Designing a minibinder against a bacterial hydrogenase iron-sulfur subunit

The binder covered a mostly helical surface of a bacterial hydrogenase iron-sulfur subunit, where a hydrophobic patch was bordered by tyrosines, a histidine, charged side chains and a loop near the C-terminus. All structures and outcomes here were predicted by computation, and none was tested in the lab.

Target sequence: MRLSEMNSNIHVIILACRQALPEPAGILEPLTRVGFTARLIPEPCSSKVESHQLLRILASEADLLWVVGCPANACQLVEGSRRMAKRVHYTQDYLKEIGLEAERLGLAFISAGSPGEVEATLQEIEKRARDLGPNPARARNLRAKESL

Starting binder, 86 residues: QSETFRLTEAIAIAFMRDLQRMADEDLSDDPEAREEIEEIIDGIRRGVKRALELGSLELMQETVEFAEEKWAEMEAYRDAREAAAN

The predicted pose of the binder on its target:
């Protein structure tokens, strides 16, 4: 089995503000090249990332979810990145409580698509995908609303 | 309980905590809105309890749907207040 075939069952969702990743292809193309199913959900405001949103994505679409925002010193909304980080951490605690790996939810701060920061994020995503495999809690029942 | 059931329950619980945070951080000076949020949280808690008692994924999903509707209403209220303050 080729490594790209091993990855083809892994769905990676990137939830990112446009300022952090102005060119989504910069992260999506490398993920797809190694065999992941990858999609980006735009987040227009880091301060509006909520724990229920993150859990809903993991329940319906994602084996891994990466939340990507601007560094605090680059964020137009001064506290947006700090609030985002706190909510990601809080959501990681929820994953632990239900017996899922907190590492399925990741956090990255990227300055306007900086290539070094994108590459570091990609390397972490690839490592966790290989370590963790498919999300056993991911199901279509919350997405059943889409078929009604 | 399956992993799907447990994750659905966690979403409902996260809504309760996110609503409490909205009340405490965004609407701290609005006692009527805070009281409404407390009533919503109590409704979610009752839905979770009933779904757990019956082992029903469908009831847990309905509880999440209720929470989503109420979150959207309270979020719109908060956002309108924030816009009016500008």
């Amino acid at each position: 089995m080729r490594l790209s075939e091993m990855n083809s069952n892994i769905h990676v969702i990137i939830l990112a503000c446009r300022q952090a990743l102005p060119e989504p292809a910069g992260i999506l193309e490398p993920l797809t090249r190694v065999g992941f199913t990858a999609r980006l959900i735009p987040e227009p405001c880091s301060s509006k990332v909520e724990s229920h949103q993150l859990l809903r994505i993991l329940a319906s679409e994602a084996d891994l979810l990466w939340v990507v925002g601007c560094p605090a010193n680059a964020c137009q909304l001064v506290e947006g990145s700090r609030r985002m980080a706190k909510r990601v951490h809080y959501t990681q605690d929820y994953l632990k409580e239900i017996g899922l790996e907190a590492e399925r939810l990741g956090l990255a701060f990227i300055s306007a698509g900086s290539p070094g920061e994108v590459e570091a994020t990609l390397q972490e995503i690839e490592k966790r995908a290989r370590d963790l495999g498919p999300n056993p809690a991911r199901a279509r029942n919350l997405r059943a609303k889409e078929s009604l | 309980q399956s992993e799907t059931f447990r994750l659905t329950e966690a979403i409902a619980i996260a809504f309760m905590r996110d609503l409490q945070r909205m009340a405490d951080e965004d609407l701290s000076d609005d006692p009527e809105a805070r009281e409404e949020i407390e009533e919503i949280i109590d409704g979610i808690r009752r839905g979770v309890k009933r779904a757990l008692e019956l082992g029903s994924l469908e009831l847990m999903q309905e509880t999440v749907e209720f929470a989503e509707e109420k979150w959207a209403e309270m979020e719109a209220y908060r956002d309108a207040r924030e816009a009016a303050a500008n």

On the binder's first helix, L7, A10 and I11 covered the patch around target L55 and I98, while D18 hydrogen bonded to target S51 and H52. On its third helix, W71 lay against target E50 and H52, and E68 paired with target R56. Each round made one change to the template, meaning the best binder so far.

Round 1 tried R17H, and predicted binding was unchanged. Arginine had hydrogen bonded to target Y90 and Y94, whereas histidine only rested against Y90. Those bonds apparently contributed little, though with no gain the template kept R17.

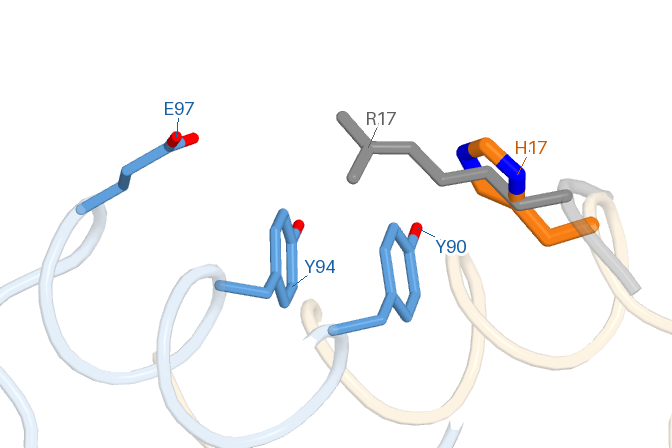
R17H beside target Y90, Y94 and E97, with the old side chain in gray, the new one in orange and target residues in blue. The close-ups each come from a single predicted structure, whose polar contacts are dashed; only those that persist from model to model count as bonds in the text.

In round 2, W71N was strongly disfavored by the calculation. Without the tryptophan against target E50 and H52, the binder could no longer be placed reliably. A small amide probably could not replace the broad surface of the indole ring.

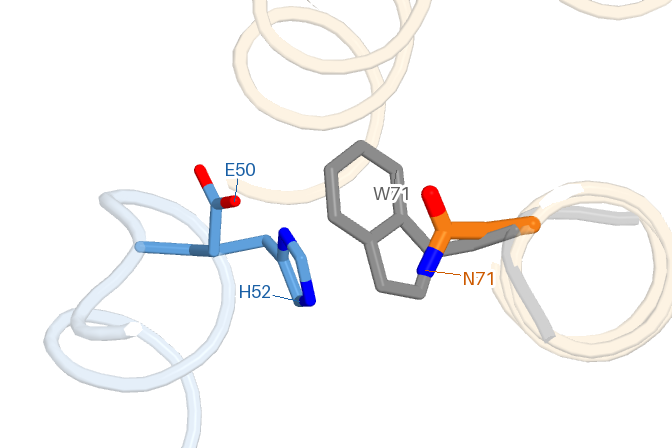
W71N with target E50 and H52.

T4V, in round 3, made no appreciable difference to predicted binding. Threonine had hydrogen bonded to the backbone of target A137 and touched A139. Valine, which has no hydroxyl, met target R140 instead, and neighboring contacts shifted in what seemed an even trade. T4 stayed.

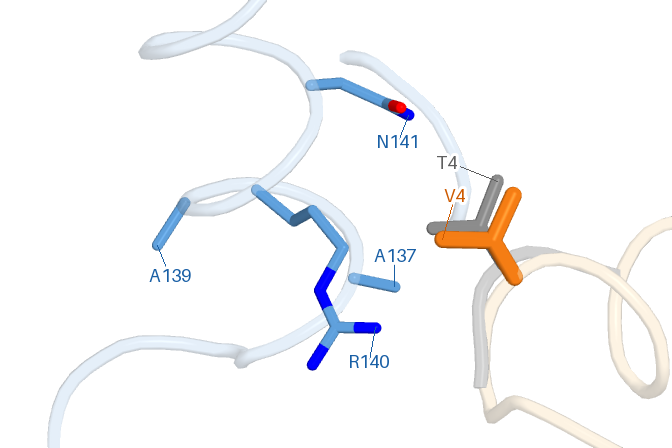
T4V near target A137, A139, R140 and N141.

Round 4 tested L57M, which was neutral in the calculation. Neither side chain made lasting contact with the target from this spot on the third helix, and the leucine was retained.

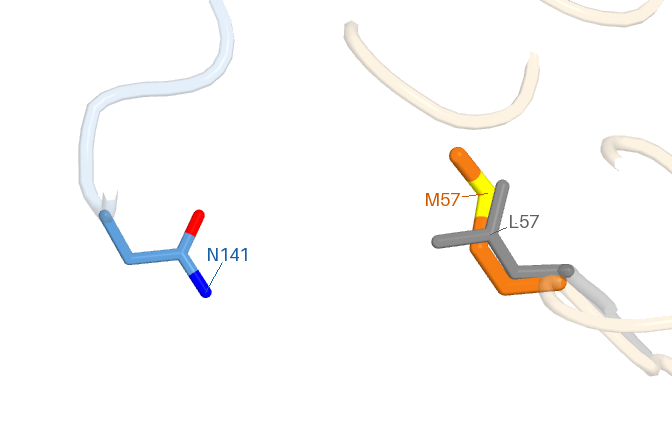
L57M with target N141.

With T8E in round 5, predicted binding was reduced. Threonine had no stable partner, and glutamate only grazed target R56, forming no salt bridge. Binder E3 and L7 lost contact with target P136 and L55 respectively, so the longer, charged side chain may have disturbed how the helix sat.

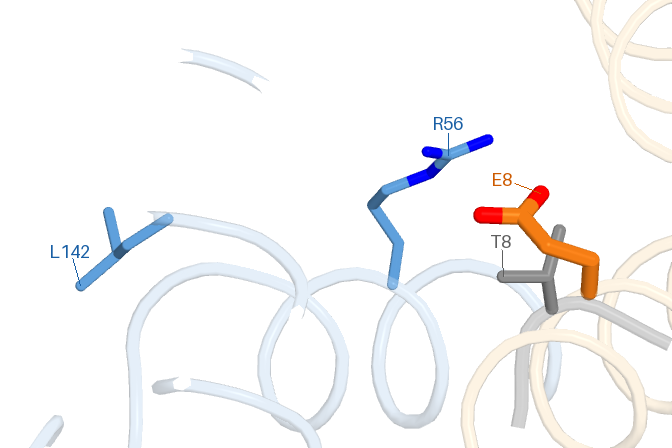
T8E near target R56 and L142.

Round 6 brought E68D, and predicted binding improved. Aspartate kept the salt bridge to target R56 and also packed against that residue. Being one methylene shorter, it plausibly held the same charge in a snugger fit. D68 entered the template.

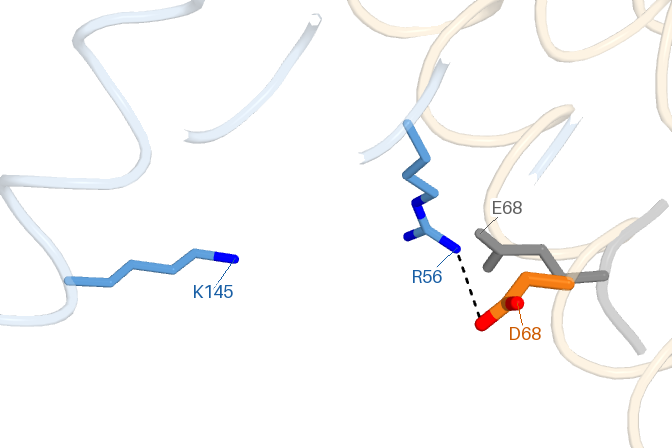
E68D with target R56 and K145.

The calculation disfavored F15L in round 7. Leucine still touched target H52, but binder E3 and T4 lost contacts with target A137, and binder E25 lost a salt bridge to target R83. The flat aromatic ring may have helped position the whole helix.

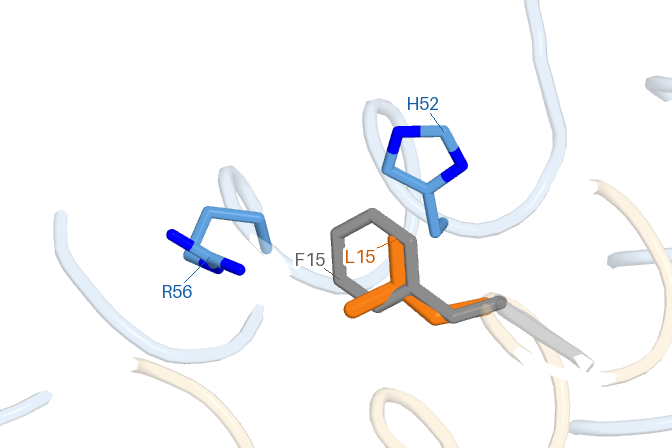
F15L beside target H52 and R56.

R17P, in round 8, reduced predicted binding. In this template R17 had no consistent target contact, and proline merely brushed target Y94. Since histidine had been tolerated here, the likely problem was the backbone: proline lacks the amide hydrogen needed within a helix and tends to bend it.

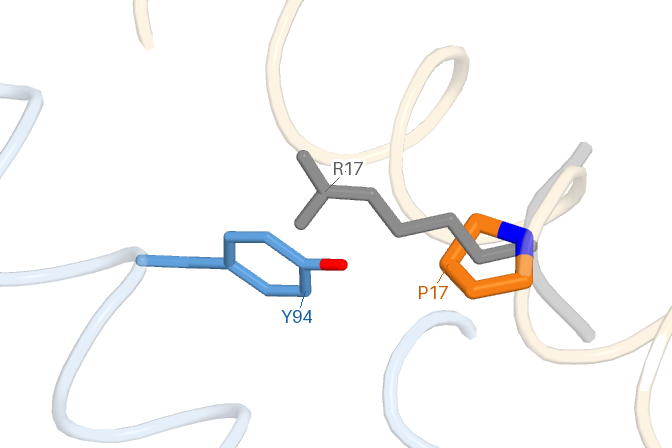
R17P with target Y94.

Round 9 reversed a charge with R21E and left predicted binding about level. Arginine had paired with target E50 while sitting near the positive R87. Glutamate paired with target K86 and R87 while sitting near the negative E50. Other contacts shifted too, but either charge met both attraction and repulsion, which may explain the tie. R21 remained.

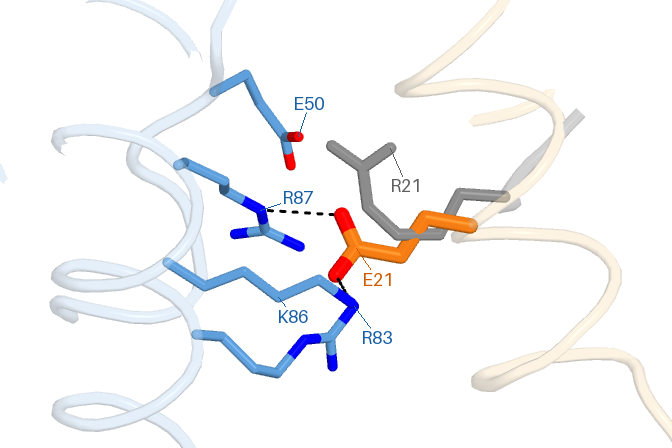
R21E among target E50, R83, K86 and R87.

After D18E in round 10, predicted binding was essentially the same. Glutamate preserved the hydrogen bonds to the backbone of target S51 and H52 and to the H52 side chain. The site evidently had room for a longer acid, but the template kept aspartate.

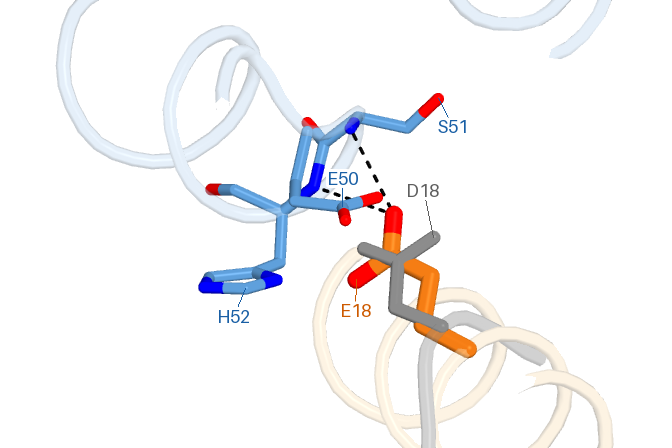
D18E with target E50, S51 and H52.

Round 11 tried D18F, and predicted binding fell sharply. No dependable binding arrangement emerged. Phenylalanine is bulky and its ring cannot reproduce those hydrogen bonds, so together with D18E this suggested that the carboxylate was an anchor, despite the like charge of nearby target E50.

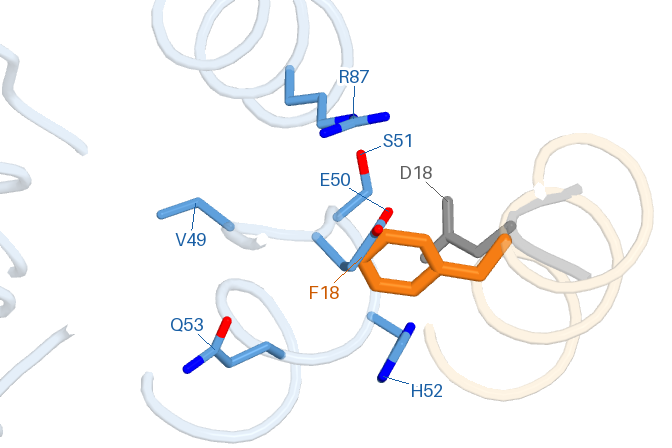
D18F laid onto the earlier design's pose, with target V49 through Q53 and R87.

In round 12, L7A was disfavored by the calculation. Leucine had reached target L55, A59, I98, L100 and A137, while alanine only skimmed A59 and I98. Binder E3 and T4 also lost contacts with target A137. A methyl group was presumably too small to cover this hydrophobic patch.

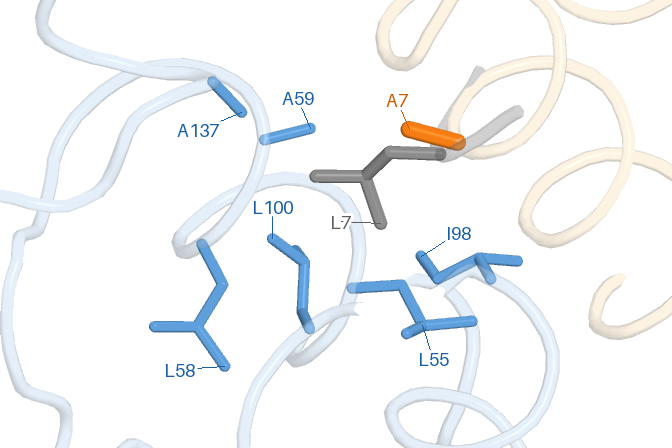
L7A among target L55, L58, A59, I98, L100 and A137.

V64Q followed in round 13 and greatly reduced predicted binding. Both side chains made only glancing contact with target R56, so direct contacts did not explain the drop. Binder E3, T4 and L7 each lost a contact, hinting that a longer, polar residue here altered how the helices sat.

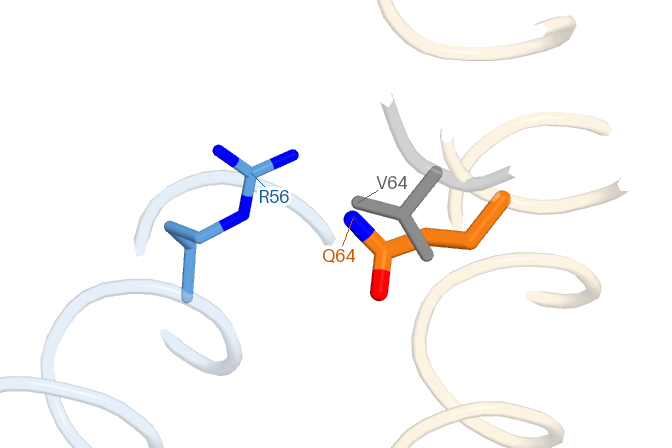
V64Q with target R56.

Round 14 tested I11V, and predicted binding improved greatly. Valine lay against target L55 and R56 just as isoleucine had, leaving the gain unexplained by the contacts. Perhaps removing one carbon relieved crowding while preserving a branched, hydrophobic shape. V11 joined D68 in the template.

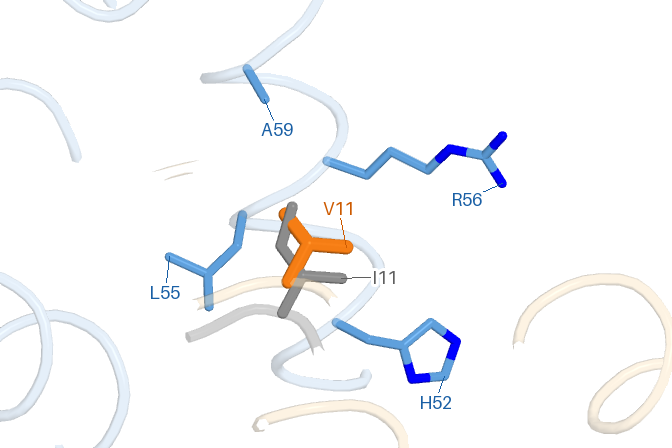
I11V near target H52, L55, R56 and A59.

E58W, in round 15, left predicted binding unchanged. Glutamate had no regular partner, and tryptophan reached target E146. An extra contact so near the end of the target chain seemed to be worth little, and the change was not kept.

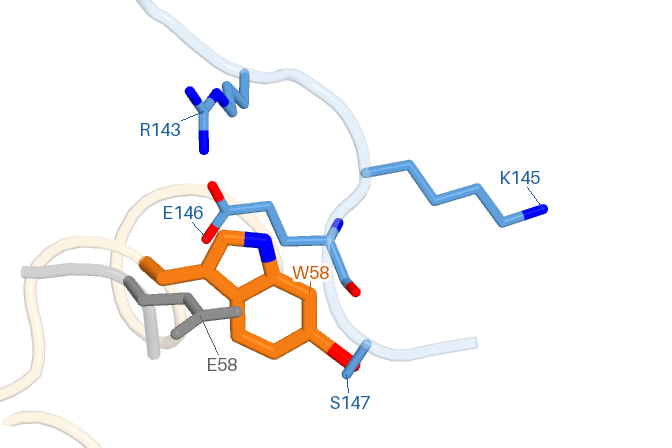
E58W with target R143, K145, E146 and S147.

Round 16 introduced A10W, which the calculation heavily disfavored. Alanine had sat against target Y94, while tryptophan lay on E97 and I98. Some new packing appeared nearby, but binder R17 lost a hydrogen bond to target Y90, and binder R21 its salt bridge to target E50. The large ring probably displaced a closely seated helix.

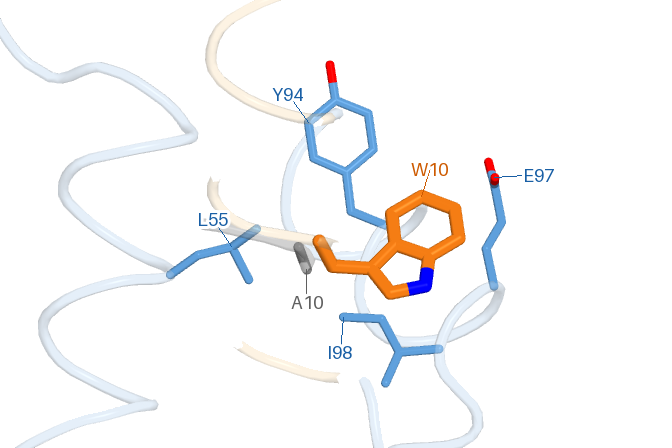
A10W among target L55, Y94, E97 and I98.

Q61I, in round 17, was favored by the calculation. Glutamine had touched target L142, and isoleucine contacted both N141 and L142. Binder V64 and E65 also came against L142, and binder F15 reached target R56, although the bond from binder R17 to target Y90 was lost. A nonpolar side chain likely suited the loop's leucine better. I61 was carried forward.

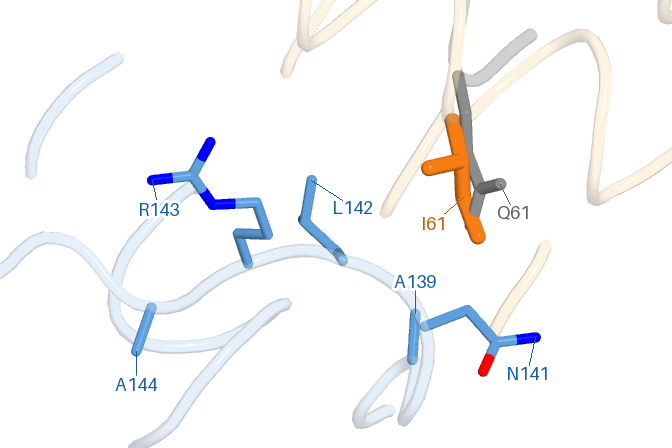
Q61I beside target A139, N141, L142, R143 and A144.

Round 18 tried L7V, and predicted binding was reduced. Valine kept leucine's contacts with target A59 and A137 but missed L58 and L100, and binder T4 lost its hydrogen bonds to the target backbone. New contacts with target Y94 and E97 did not compensate. As with alanine, the side chain appeared too short.

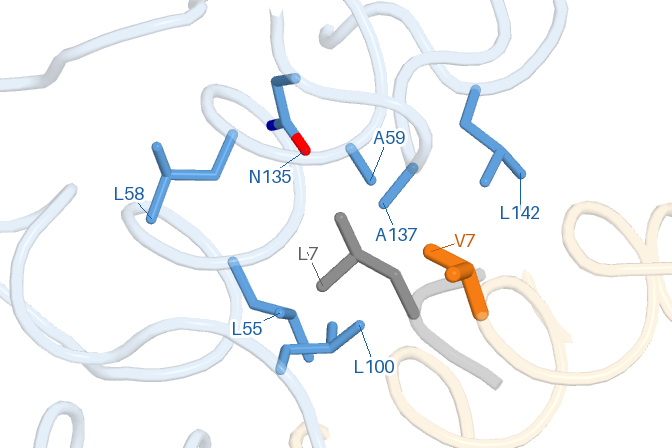
L7V with target L55, L58, A59, L100 and A137.

The best design overall was I11V/Q61I/E68D, with much better predicted binding than the start and a confidently modelled interface, in which binder D68 formed salt bridges with both target R56 and K145.

Final binder: QSETFRLTEAVAIAFMRDLQRMADEDLSDDPEAREEIEEIIDGIRRGVKRALELGSLELMIETVEFADEKWAEMEAYRDAREAAAN

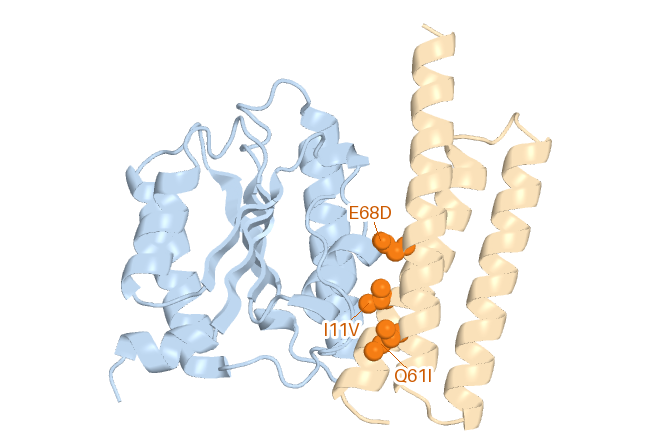
The whole final complex, with the target in pale blue, the binder in pale orange and the side chains that differ from the start as orange spheres.

Against this target, the predictions favored a first helix with carefully sized hydrophobic residues: leucine at binder position 7 to reach target L58 and L100, alanine at 10 against target Y94, valine at 11 over target L55 and R56, and phenylalanine at 15. Around target H52, they favored an acid of either length at binder position 18 and tryptophan at 71. Elsewhere on the third helix, they preferred branched nonpolar residues at 61 and 64 beside target L142, and aspartate at 68 for target R56.

Binder positions 4, 17, 21, 57 and 58 each tolerated a substitution without predicted gain. The calculations argued against bulky rings at 10 or 18, smaller side chains at 7, 15 or 71, glutamate at 8, glutamine at 64, and proline within the first helix at 17.